Interviewer: The target is 4a-hydroxytetrahydrobiopterin dehydratase from Tautonia: MAKLRDDEIQARLASIRGWEHLGDMLVRTWQFASARRALEFVVQARGVSDRIGHYPEVVLGFRTVRIELNSRADGGLTEKDFELAAELNALPDDR

The starting binder is a nanobody, numbered sequentially along its chain: EVQLVESGGGLVQAGDSLRLSCTASGRLSSDYFMAWFRQAPGKEREFVSVIDLSSGDTDYADSVRGRFSISADSAKNTVYLQMNSLKPEDTAVYYCAVFNPRATLRGNLDAYLYHWGQGTQVTVSS

Here is the predicted structure of the unmutated complex.
């Protein structure tokens, strides 16, 4: 998978609302009303990750989920990072 | 690798109590979350309760709040679900789960975010 150029990254950030570009990562934190929803979100995110074949690092708080995406094996962010970010944004996240 | 074994299920009448146990192989990390989910016939597996082993914080599904209580005994590597005032709609296979708060979602590594137990059947007759 080819590393994206900086202009390609900036163009794609508009399609993934709520994510930040920090160094070699895309990062988003979801806040949930309950621990139930946080755990359900993580289980659903695994299903998405399995389907895409790309896997985030996760920091799970009691009512929060922080997802960190990277493709360090490819030398930087790739299309897979943006594809996974978009699919995670599509999951139910109960405001 | 953590392996989880649930026990304590059975057949009871409405209004009865049961206590489920979930014993982990090896030591549970103090920063893990331990949870119970359940699955009734023909339905999706649903959240029941969770405990944060480090803080002791808990949460419950609305359908069980006030009737069920989760607790942990770290000396025994065991988490419990005390189920009081059981109703026929509580009938399900109950699954224990462990969640590692900092991990990858990749399913074949020691840092795997969560694992399921094999389940224990609870049947509540009216």
């Amino acid at each position: 998978m080819a590393k994206l150029r900086d202009d390609e990254i900036q163009a794609r950030l508009a399609s993934i609302r709520g994510w930040e570009h920090l160094g070699d990562m895309l990062v988003r934190t979801w806040q949930f009303a309950s621990a139930r929803r946080a755990l359900e979100f993580v289980v659903q995110a695994r299903g998405v990750s399995d389907r895409i074949g790309h896997y985030p690092e996760v920091v799970l708080g009691f009512r929060t989920v922080r997802i960190e995406l990277n493709s360090r094996a490819d030398g930087g962010l790739t299309e897979k990072d943006f594809e996974l970010a978009a699919e995670l944004n599509a999951l139910p996240d109960d405001r | 690798e953590v392996q989880l074994v649930e026990s304590g299920g059975g057949l009871v009448q409405a209004g009865d109590s049961l206590r489920l146990s979930c014993t982990a192989s090896g030591r549970l990390s103090s920063d893990y979350f331990m949870a119970w989910f359940r699955q009734a016939p023909g339905k999706e597996r649903e959240f029941v309760s969770v405990i944060d082993l480090s803080s002791g914080d808990t949460d419950y599904a609305d359908s069980v709040r006030g009737r069920f209580s989760i607790s942990a005994d770290s000396a025994k590597n065991t988490v419990y679900l005390q189920m009081n005032s059981l109703k026929p709609e509580d009938t399900a296979v109950y699954y224990c789960a462990v969640f590692n708060p900092r991990a990858t979602l990749r399913g074949n590594l020691d840092a795997y975010l969560y694992h399921w137990g094999q389940g224990t059947q609870v049947t509540v007759s009216s």

Where do they meet?

Designer: On a largely hydrophobic target surface formed by the helix bearing L39, V42, V43 and R46, the strand from E57 to L60, and loop residues such as P56 and F62. The binder's CDR3 runs along the strand, while CDR1, CDR2 and the framework gather around target L39 and F62. All structures and binding changes here are computed, not measured. Each step is compared with the parent, the best design so far.

Interviewer: In CDR3, A103 makes a backbone hydrogen bond with target V58, and Y114 rests on target V42 and R46. What happens to binding with A103V and Y114K?

Designer: It probably deteriorates sharply. V103 keeps the backbone bond, but K114 finds no lasting contact, and binder Y112 stops leaning on R46. Swapping a ring for a positive charge near an arginine is a plausible cause, though the valine may contribute.

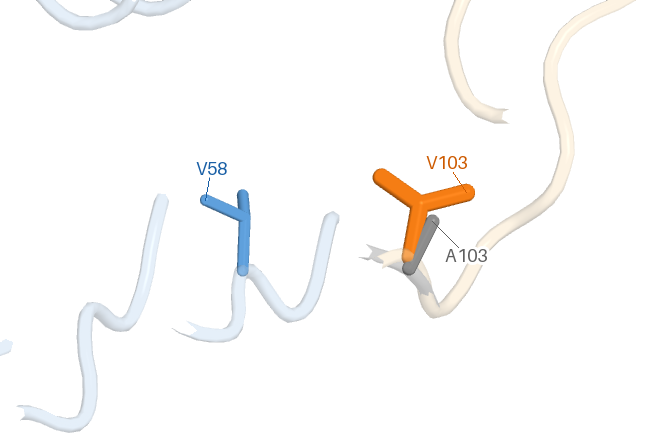
A103V beside target V58, with the old side chain gray, the new one orange and the target blue. Only one of the repeated predictions is pictured each time, with dashes for its possible hydrogen bonds; the text counts only contacts that most of the models share.

Interviewer: Binder R102 only grazes target V58 and V59. If you tried R102F with A103G, at that same backbone-bonded position, what would you anticipate?

Designer: A predicted improvement, and this becomes the parent. F102 lies against target V59, and G103 keeps the bond to V58. A ring probably suits that valine better than a charged chain does, but the two replacements share the credit.

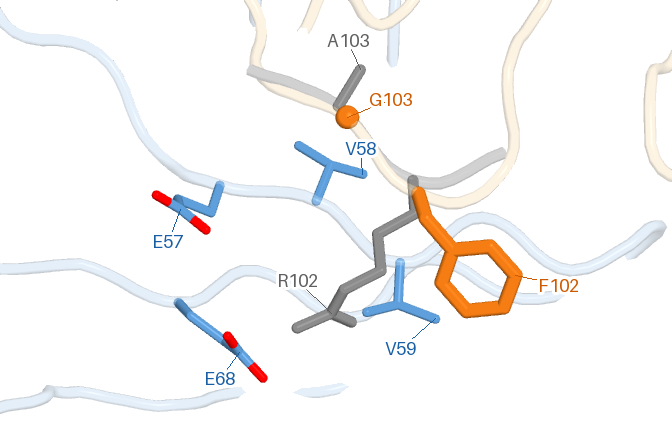
R102F and A103G with target E57, V58, V59 and E68.

Interviewer: In CDR3, F99 contacts target L39 and L60. L105 nestles among target A45, R46, P56 and V58, hydrogen bonding to R46 and P56 through its backbone. Would F99Y with L105F strengthen the grip?

Designer: No, the predicted grip is far weaker. Y99 keeps both neighbors, but F105 touches only V42 and V58 and loses those bonds. The ring may fit poorly where leucine sat, and the added hydroxyl at 99 could also cost something.

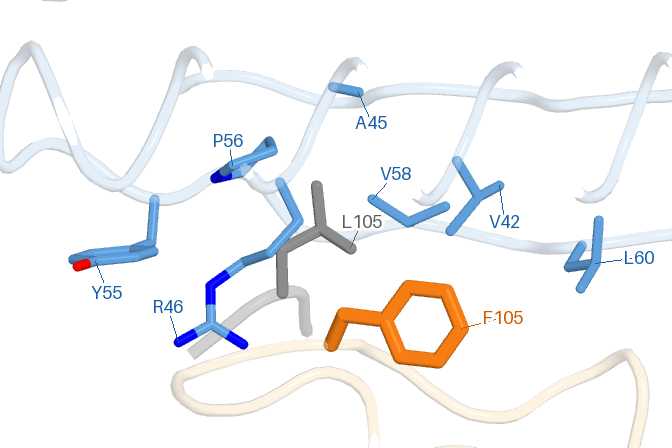
L105F among target V42, A45, R46, P56 and V58.

Interviewer: What happens with F99M alone, replacing the ring between target L39 and L60?

Designer: Binding probably deteriorates a great deal. M99 holds L39 but not L60, and binder F37 and V50 lose their contacts with the target helix. A flexible chain seems a poor substitute for a broad, rigid ring.

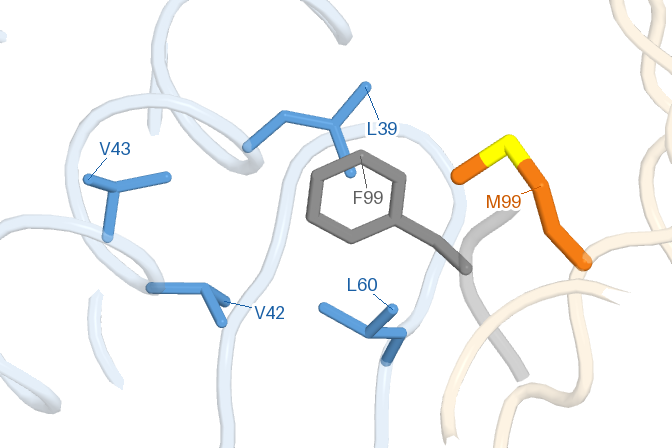
F99M with target L39, V42, V43 and L60.

Interviewer: If you tried F99H with L105F, again changing the ring by target L39 and the leucine by target P56, what would you expect?

Designer: A decline in predicted binding. The binder shifts, and H99 hydrogen bonds to the L60 backbone but leaves L39. F105 touches R46, P56 and V58 without leucine's backbone bonds. The new polar bond apparently cannot repay these losses.

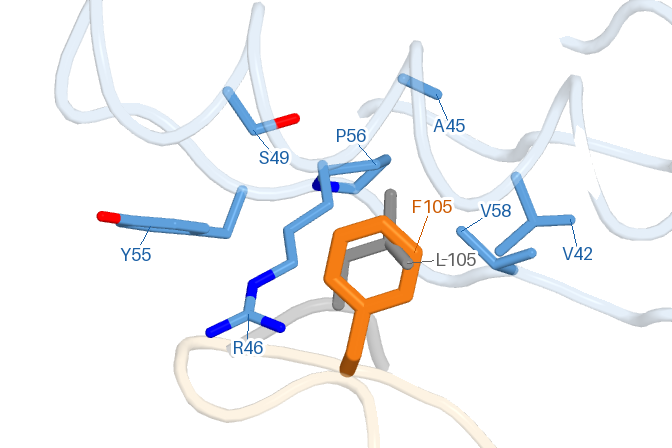
L105F in the F99H variant, near target R46, P56 and V58.

Interviewer: P101 in CDR3 pairs its backbone with target L60. Would P101V strengthen the hold?

Designer: Yes, the prediction is stronger binding, and this is the new parent. V101 keeps the pairing, and binder F102 now also reaches target E57, although L105 loses its bond to R46. Valine favors an extended backbone, which may help CDR3 lie along the target strand.

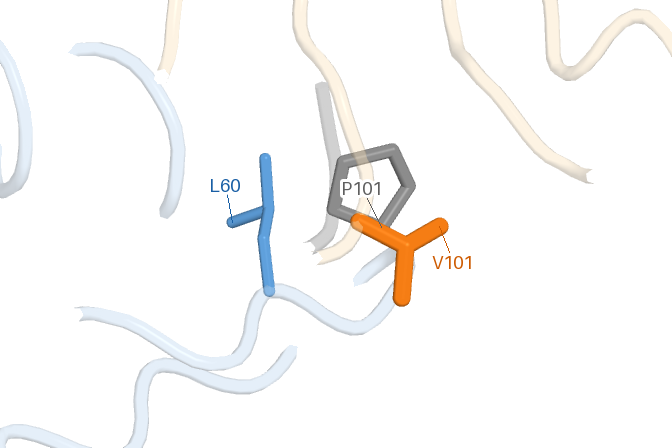
P101V beside target L60.

Interviewer: Also in CDR3, T104 brushes target Y55, P56 and E57, while L113 sits against target V42 and V58. What happens with T104M and L113I?

Designer: Binding probably deteriorates. M104 leans on E57, I113 keeps both valines, and binder F99 gains target V42 and V43. The contacts don't explain the decline.

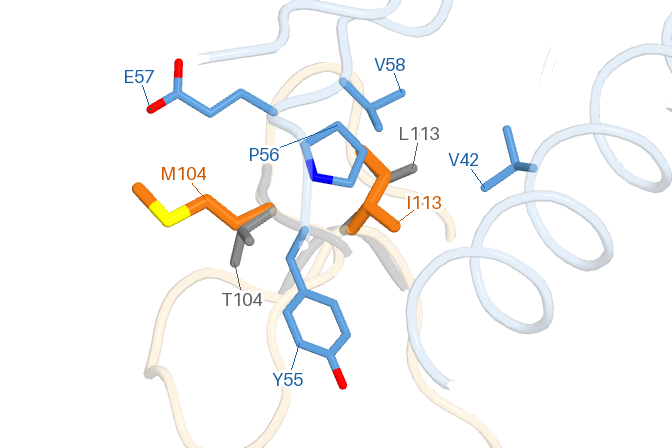
T104M and L113I with target V42, Y55, P56, E57 and V58.

Interviewer: In CDR2, D59 hydrogen bonds to the backbone of target A35 and R36. What would you anticipate from D59W?

Designer: A steep predicted decline, with no trustworthy placement of the binder. Aspartate is well suited to accepting bonds from backbone amides exposed at the start of a helix. Tryptophan cannot do that, and may be too bulky as well.

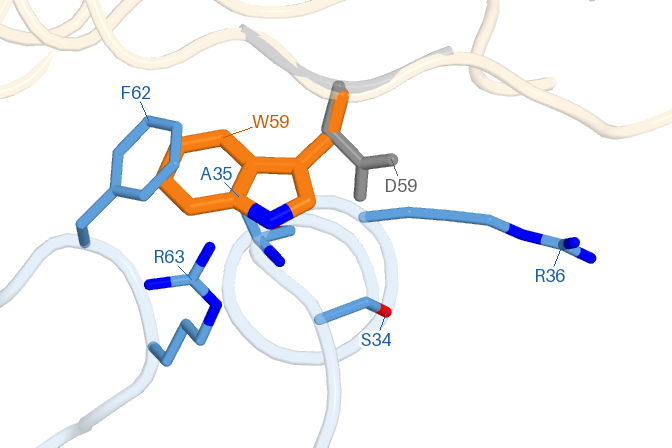
D59W laid onto the parent's pose, near target S34, A35, R36, F62 and R63.

Interviewer: Would F99V, a smaller side chain at the contact with target L39 and L60, strengthen binding?

Designer: No, it is predicted to weaken it. V99 hardly reaches either leucine, and binder V50 loses L39 too. Valine is probably too short to fill the ring's space.

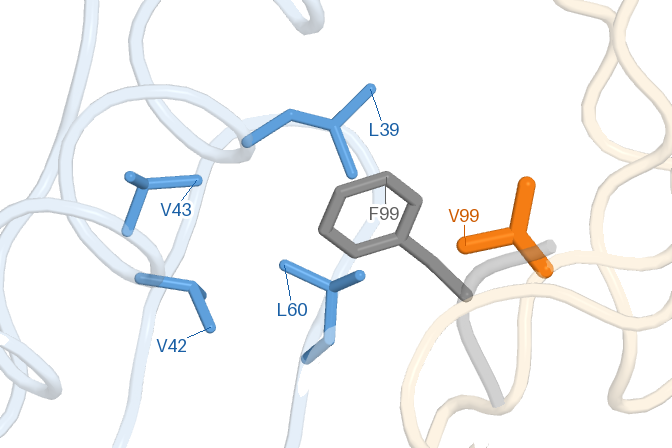
F99V with target L39, V42, V43 and L60.

Interviewer: L105 lies against target A45, R46, P56 and V58, and L113 against target V42 and V58. What happens with L105I and L113F?

Designer: Binding probably deteriorates badly. I105 leaves that hollow and pairs its backbone with target L60 instead, while F113 retains only V42. Binder Y112 also loses R46. Side-chain shape seems to matter beyond hydrophobicity, though either replacement could be responsible.

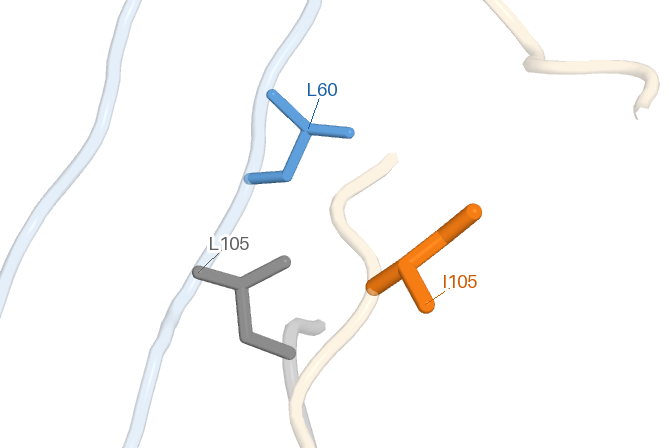
L105I near target L60, with the old binder laid onto the new pose.

Interviewer: In CDR2, V50 touches target L39 and F62, and T58 skims F62. If you tried V50H with T58V, what would you expect?

Designer: A large predicted decline. H50 contacts target A35 and L39 but not F62, and the new valine has no stable partner. Binder D59 loses its bonds to the helix backbone, so the larger, more polar histidine may be disturbing that corner.

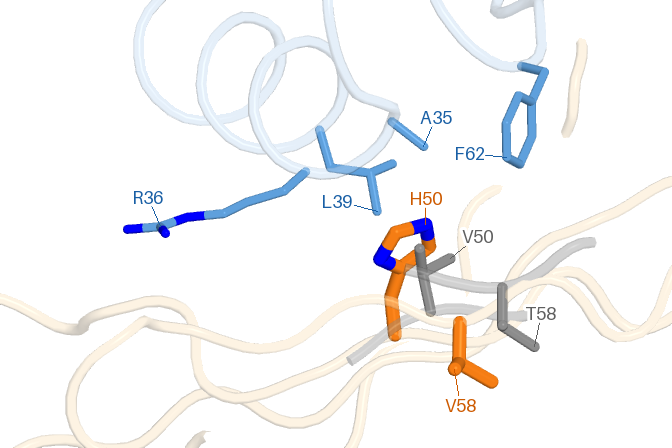
V50H and T58V with target A35, R36, L39 and F62.

Interviewer: The binder's own A35, in CDR1, lightly touches target L39, and T104 is at the fringe of target Y55, P56 and E57. Would A35V with T104G tighten the grip?

Designer: No, the modelled grip weakens. V35 gets no firmer hold on L39. G104 makes a backbone bond to E57, but binder F47 loses L39 and F99 loses L60. Crowding from valine or looseness from glycine could be behind that.

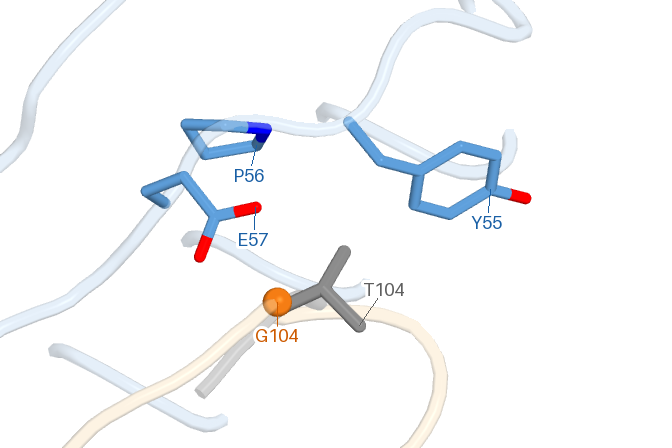
T104G with target Y55, P56 and E57.

Interviewer: What happens when F99N and L105S replace the ring by target L39 and L60 and the leucine by target A45 and P56?

Designer: Binding probably falls steeply. The pose moves, N99 scarcely meets L60, and S105 has just a backbone bond to R46. Binder V101 also unpairs from L60. Small polar groups likely leave the hydrophobic surface poorly covered.

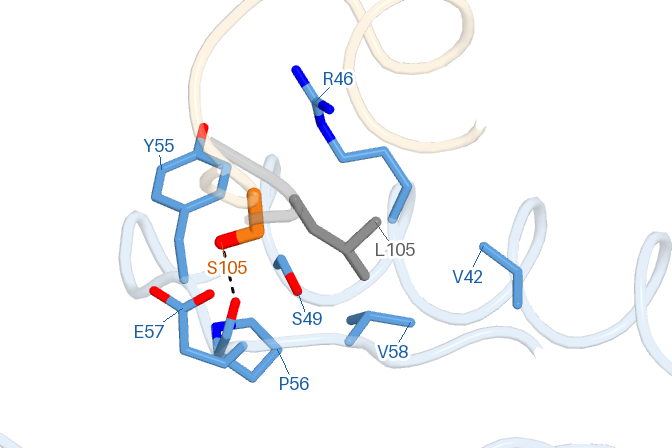
L105S near target V42, R46, P56 and V58.

Interviewer: If you tried F99L alone, putting a leucine where the ring meets target L39 and L60, what would you anticipate?

Designer: A large decline is predicted. Like methionine, L99 keeps L39 and loses L60. This suggests that the site needs phenylalanine's size and flat shape to span both leucines.

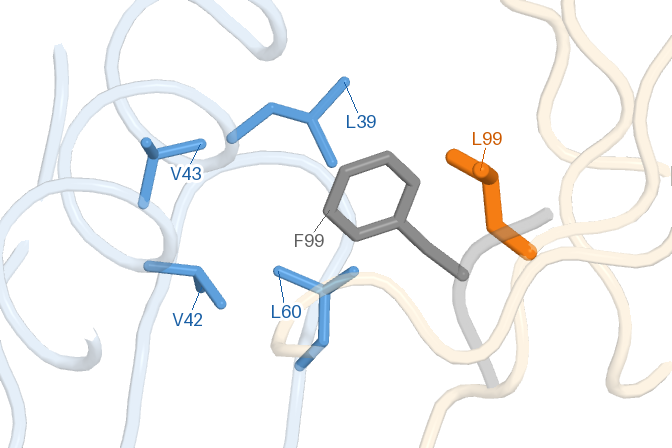
F99L with target L39, V42, V43 and L60.

Interviewer: Y112 in CDR3 rests on target R46 and hydrogen bonds to it, while L113 covers target V42 and V58. Would Y112R with L113Y strengthen binding?

Designer: No, binding is expected to weaken. R112 has no persistent contact, while Y113 keeps both valines. Repulsion from R46 or a tyrosine hydroxyl in nonpolar surroundings could explain it, but the pair can't be separated.

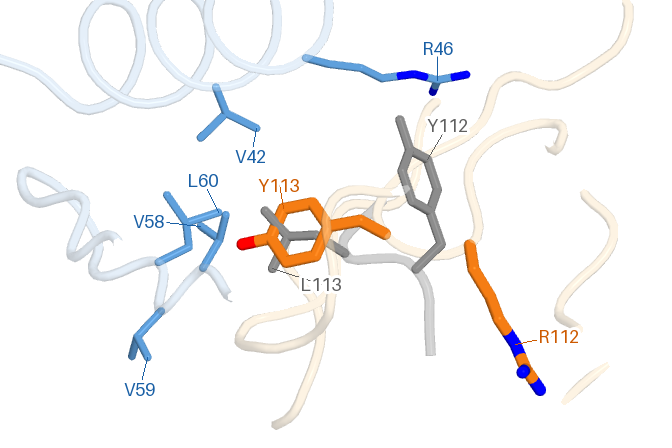
Y112R and L113Y with target V42, R46, V58, V59 and L60.

Interviewer: In CDR2, D57 lies against target F62. What happens with D57R plus Y112S, which replaces the tyrosine bonded to target R46?

Designer: Binding probably improves, so this becomes the parent. R57 stays on F62, and S112 only grazes R46, but binder L105 and Y114 now make backbone bonds with that arginine. Arginine may suit F62's aromatic face, or serine may let CDR3 settle differently. Neither is isolated, though Y112 appears dispensable.

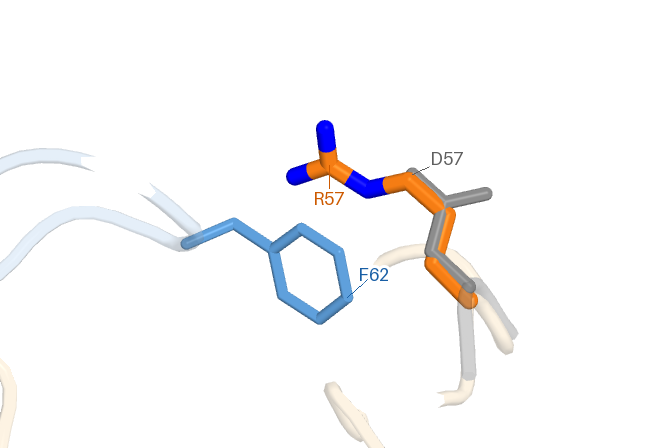
D57R beside target F62.

Interviewer: Binder Y114 now spans target V42, V43 and R46, with that backbone bond to R46. What would you expect from Y114L?

Designer: A severe predicted decline. L114 touches only R46, the binder shifts, and the pairing with target L60 passes from V101 to L105. Since lysine also lost the hold on V42, the ring probably helps seat CDR3 against the helix.

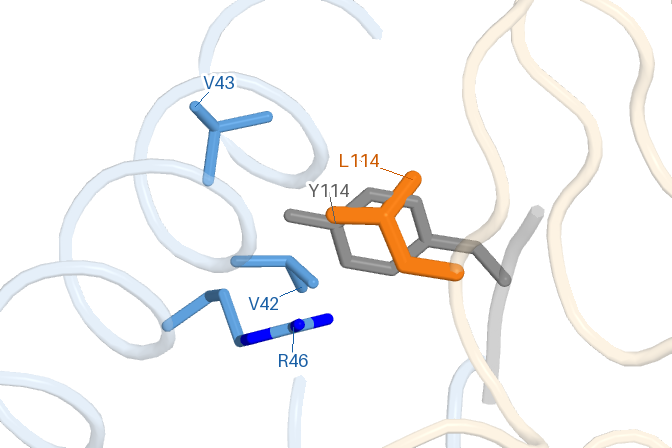
Y114L with target V42, V43 and R46.

Interviewer: Binder F102 covers target E57 and V59, and L113 covers target V42 and V58. Would F102E with L113T strengthen the grip?

Designer: No, the computed grip is much weaker. E102 keeps no dependable contact, and T113 just brushes V58. The pose shifts, and binder V101 and G103 both unpair from the strand. Lost hydrophobic cover and a negative charge near target E57 are plausible causes.

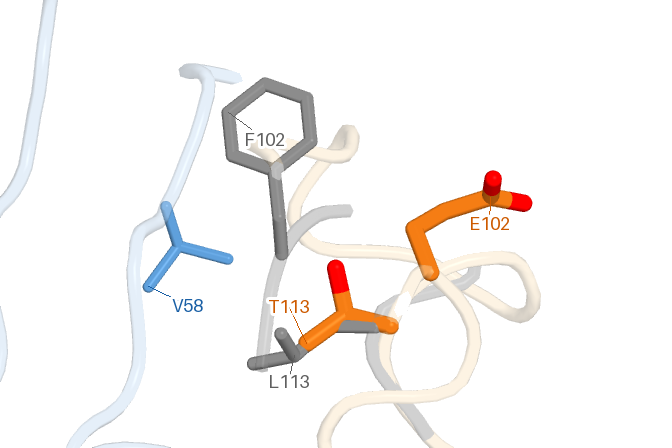
F102E and L113T near target V58, with the old binder laid onto the new pose.

Interviewer: L105 fills its hollow among target A45, R46, P56 and V58, and its neighbor R106 leans on target Y55. What happens with L105V and R106D?

Designer: Binding probably deteriorates greatly. V105 keeps R46 and P56 but no longer reaches A45 or V58, while D106 still touches Y55. Valine likely underfills the hollow, although the charge reversal may also hurt.

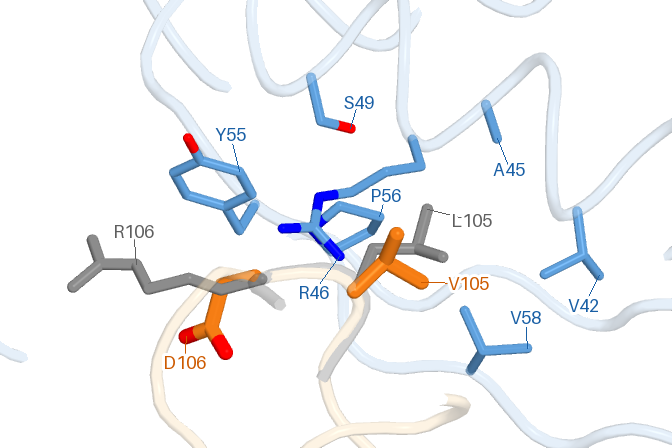
L105V and R106D with target V42, A45, R46, Y55, P56 and V58.

Interviewer: Which design comes out best overall?

Designer: The one carrying D57R, P101V, R102F, A103G and Y112S. It is predicted to bind far better than the start, with a confidently modelled interface.

Its sequence is: EVQLVESGGGLVQAGDSLRLSCTASGRLSSDYFMAWFRQAPGKEREFVSVIDLSSGRTDYADSVRGRFSISADSAKNTVYLQMNSLKPEDTAVYYCAVFNVFGTLRGNLDASLYHWGQGTQVTVSS

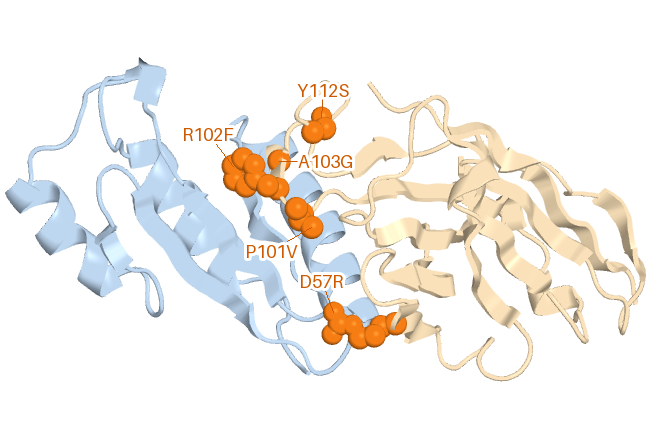
The final complex, with the target pale blue, the binder pale orange and the changed side chains as orange spheres.

Interviewer: So what does this target want from a binder?

Designer: The predictions favor a CDR3 that pairs with the target strand, through V101 to L60 and G103 to V58, flanked by well-fitted hydrophobic side chains. They favor phenylalanine at binder 99 across target L39 and L60, tyrosine at 114 over target V42, V43 and R46, and aspartate at 59 against the start of the helix. Each of those three loses predicted binding when replaced alone.

With evidence only from paired replacements, they also favor leucines at binder 105 and 113 around target V58, phenylalanine at 102 over target V59, and valine at 50 by target L39. Arginine at 57 and serine at 112 do well together.

They argue against small or polar groups at the hydrophobic anchors, bulk at binder 59, and probably positive charge beside target R46 or negative charge beside target E57. Even swapping one hydrophobic residue for another often costs predicted binding here, so shape appears to matter as much as chemistry.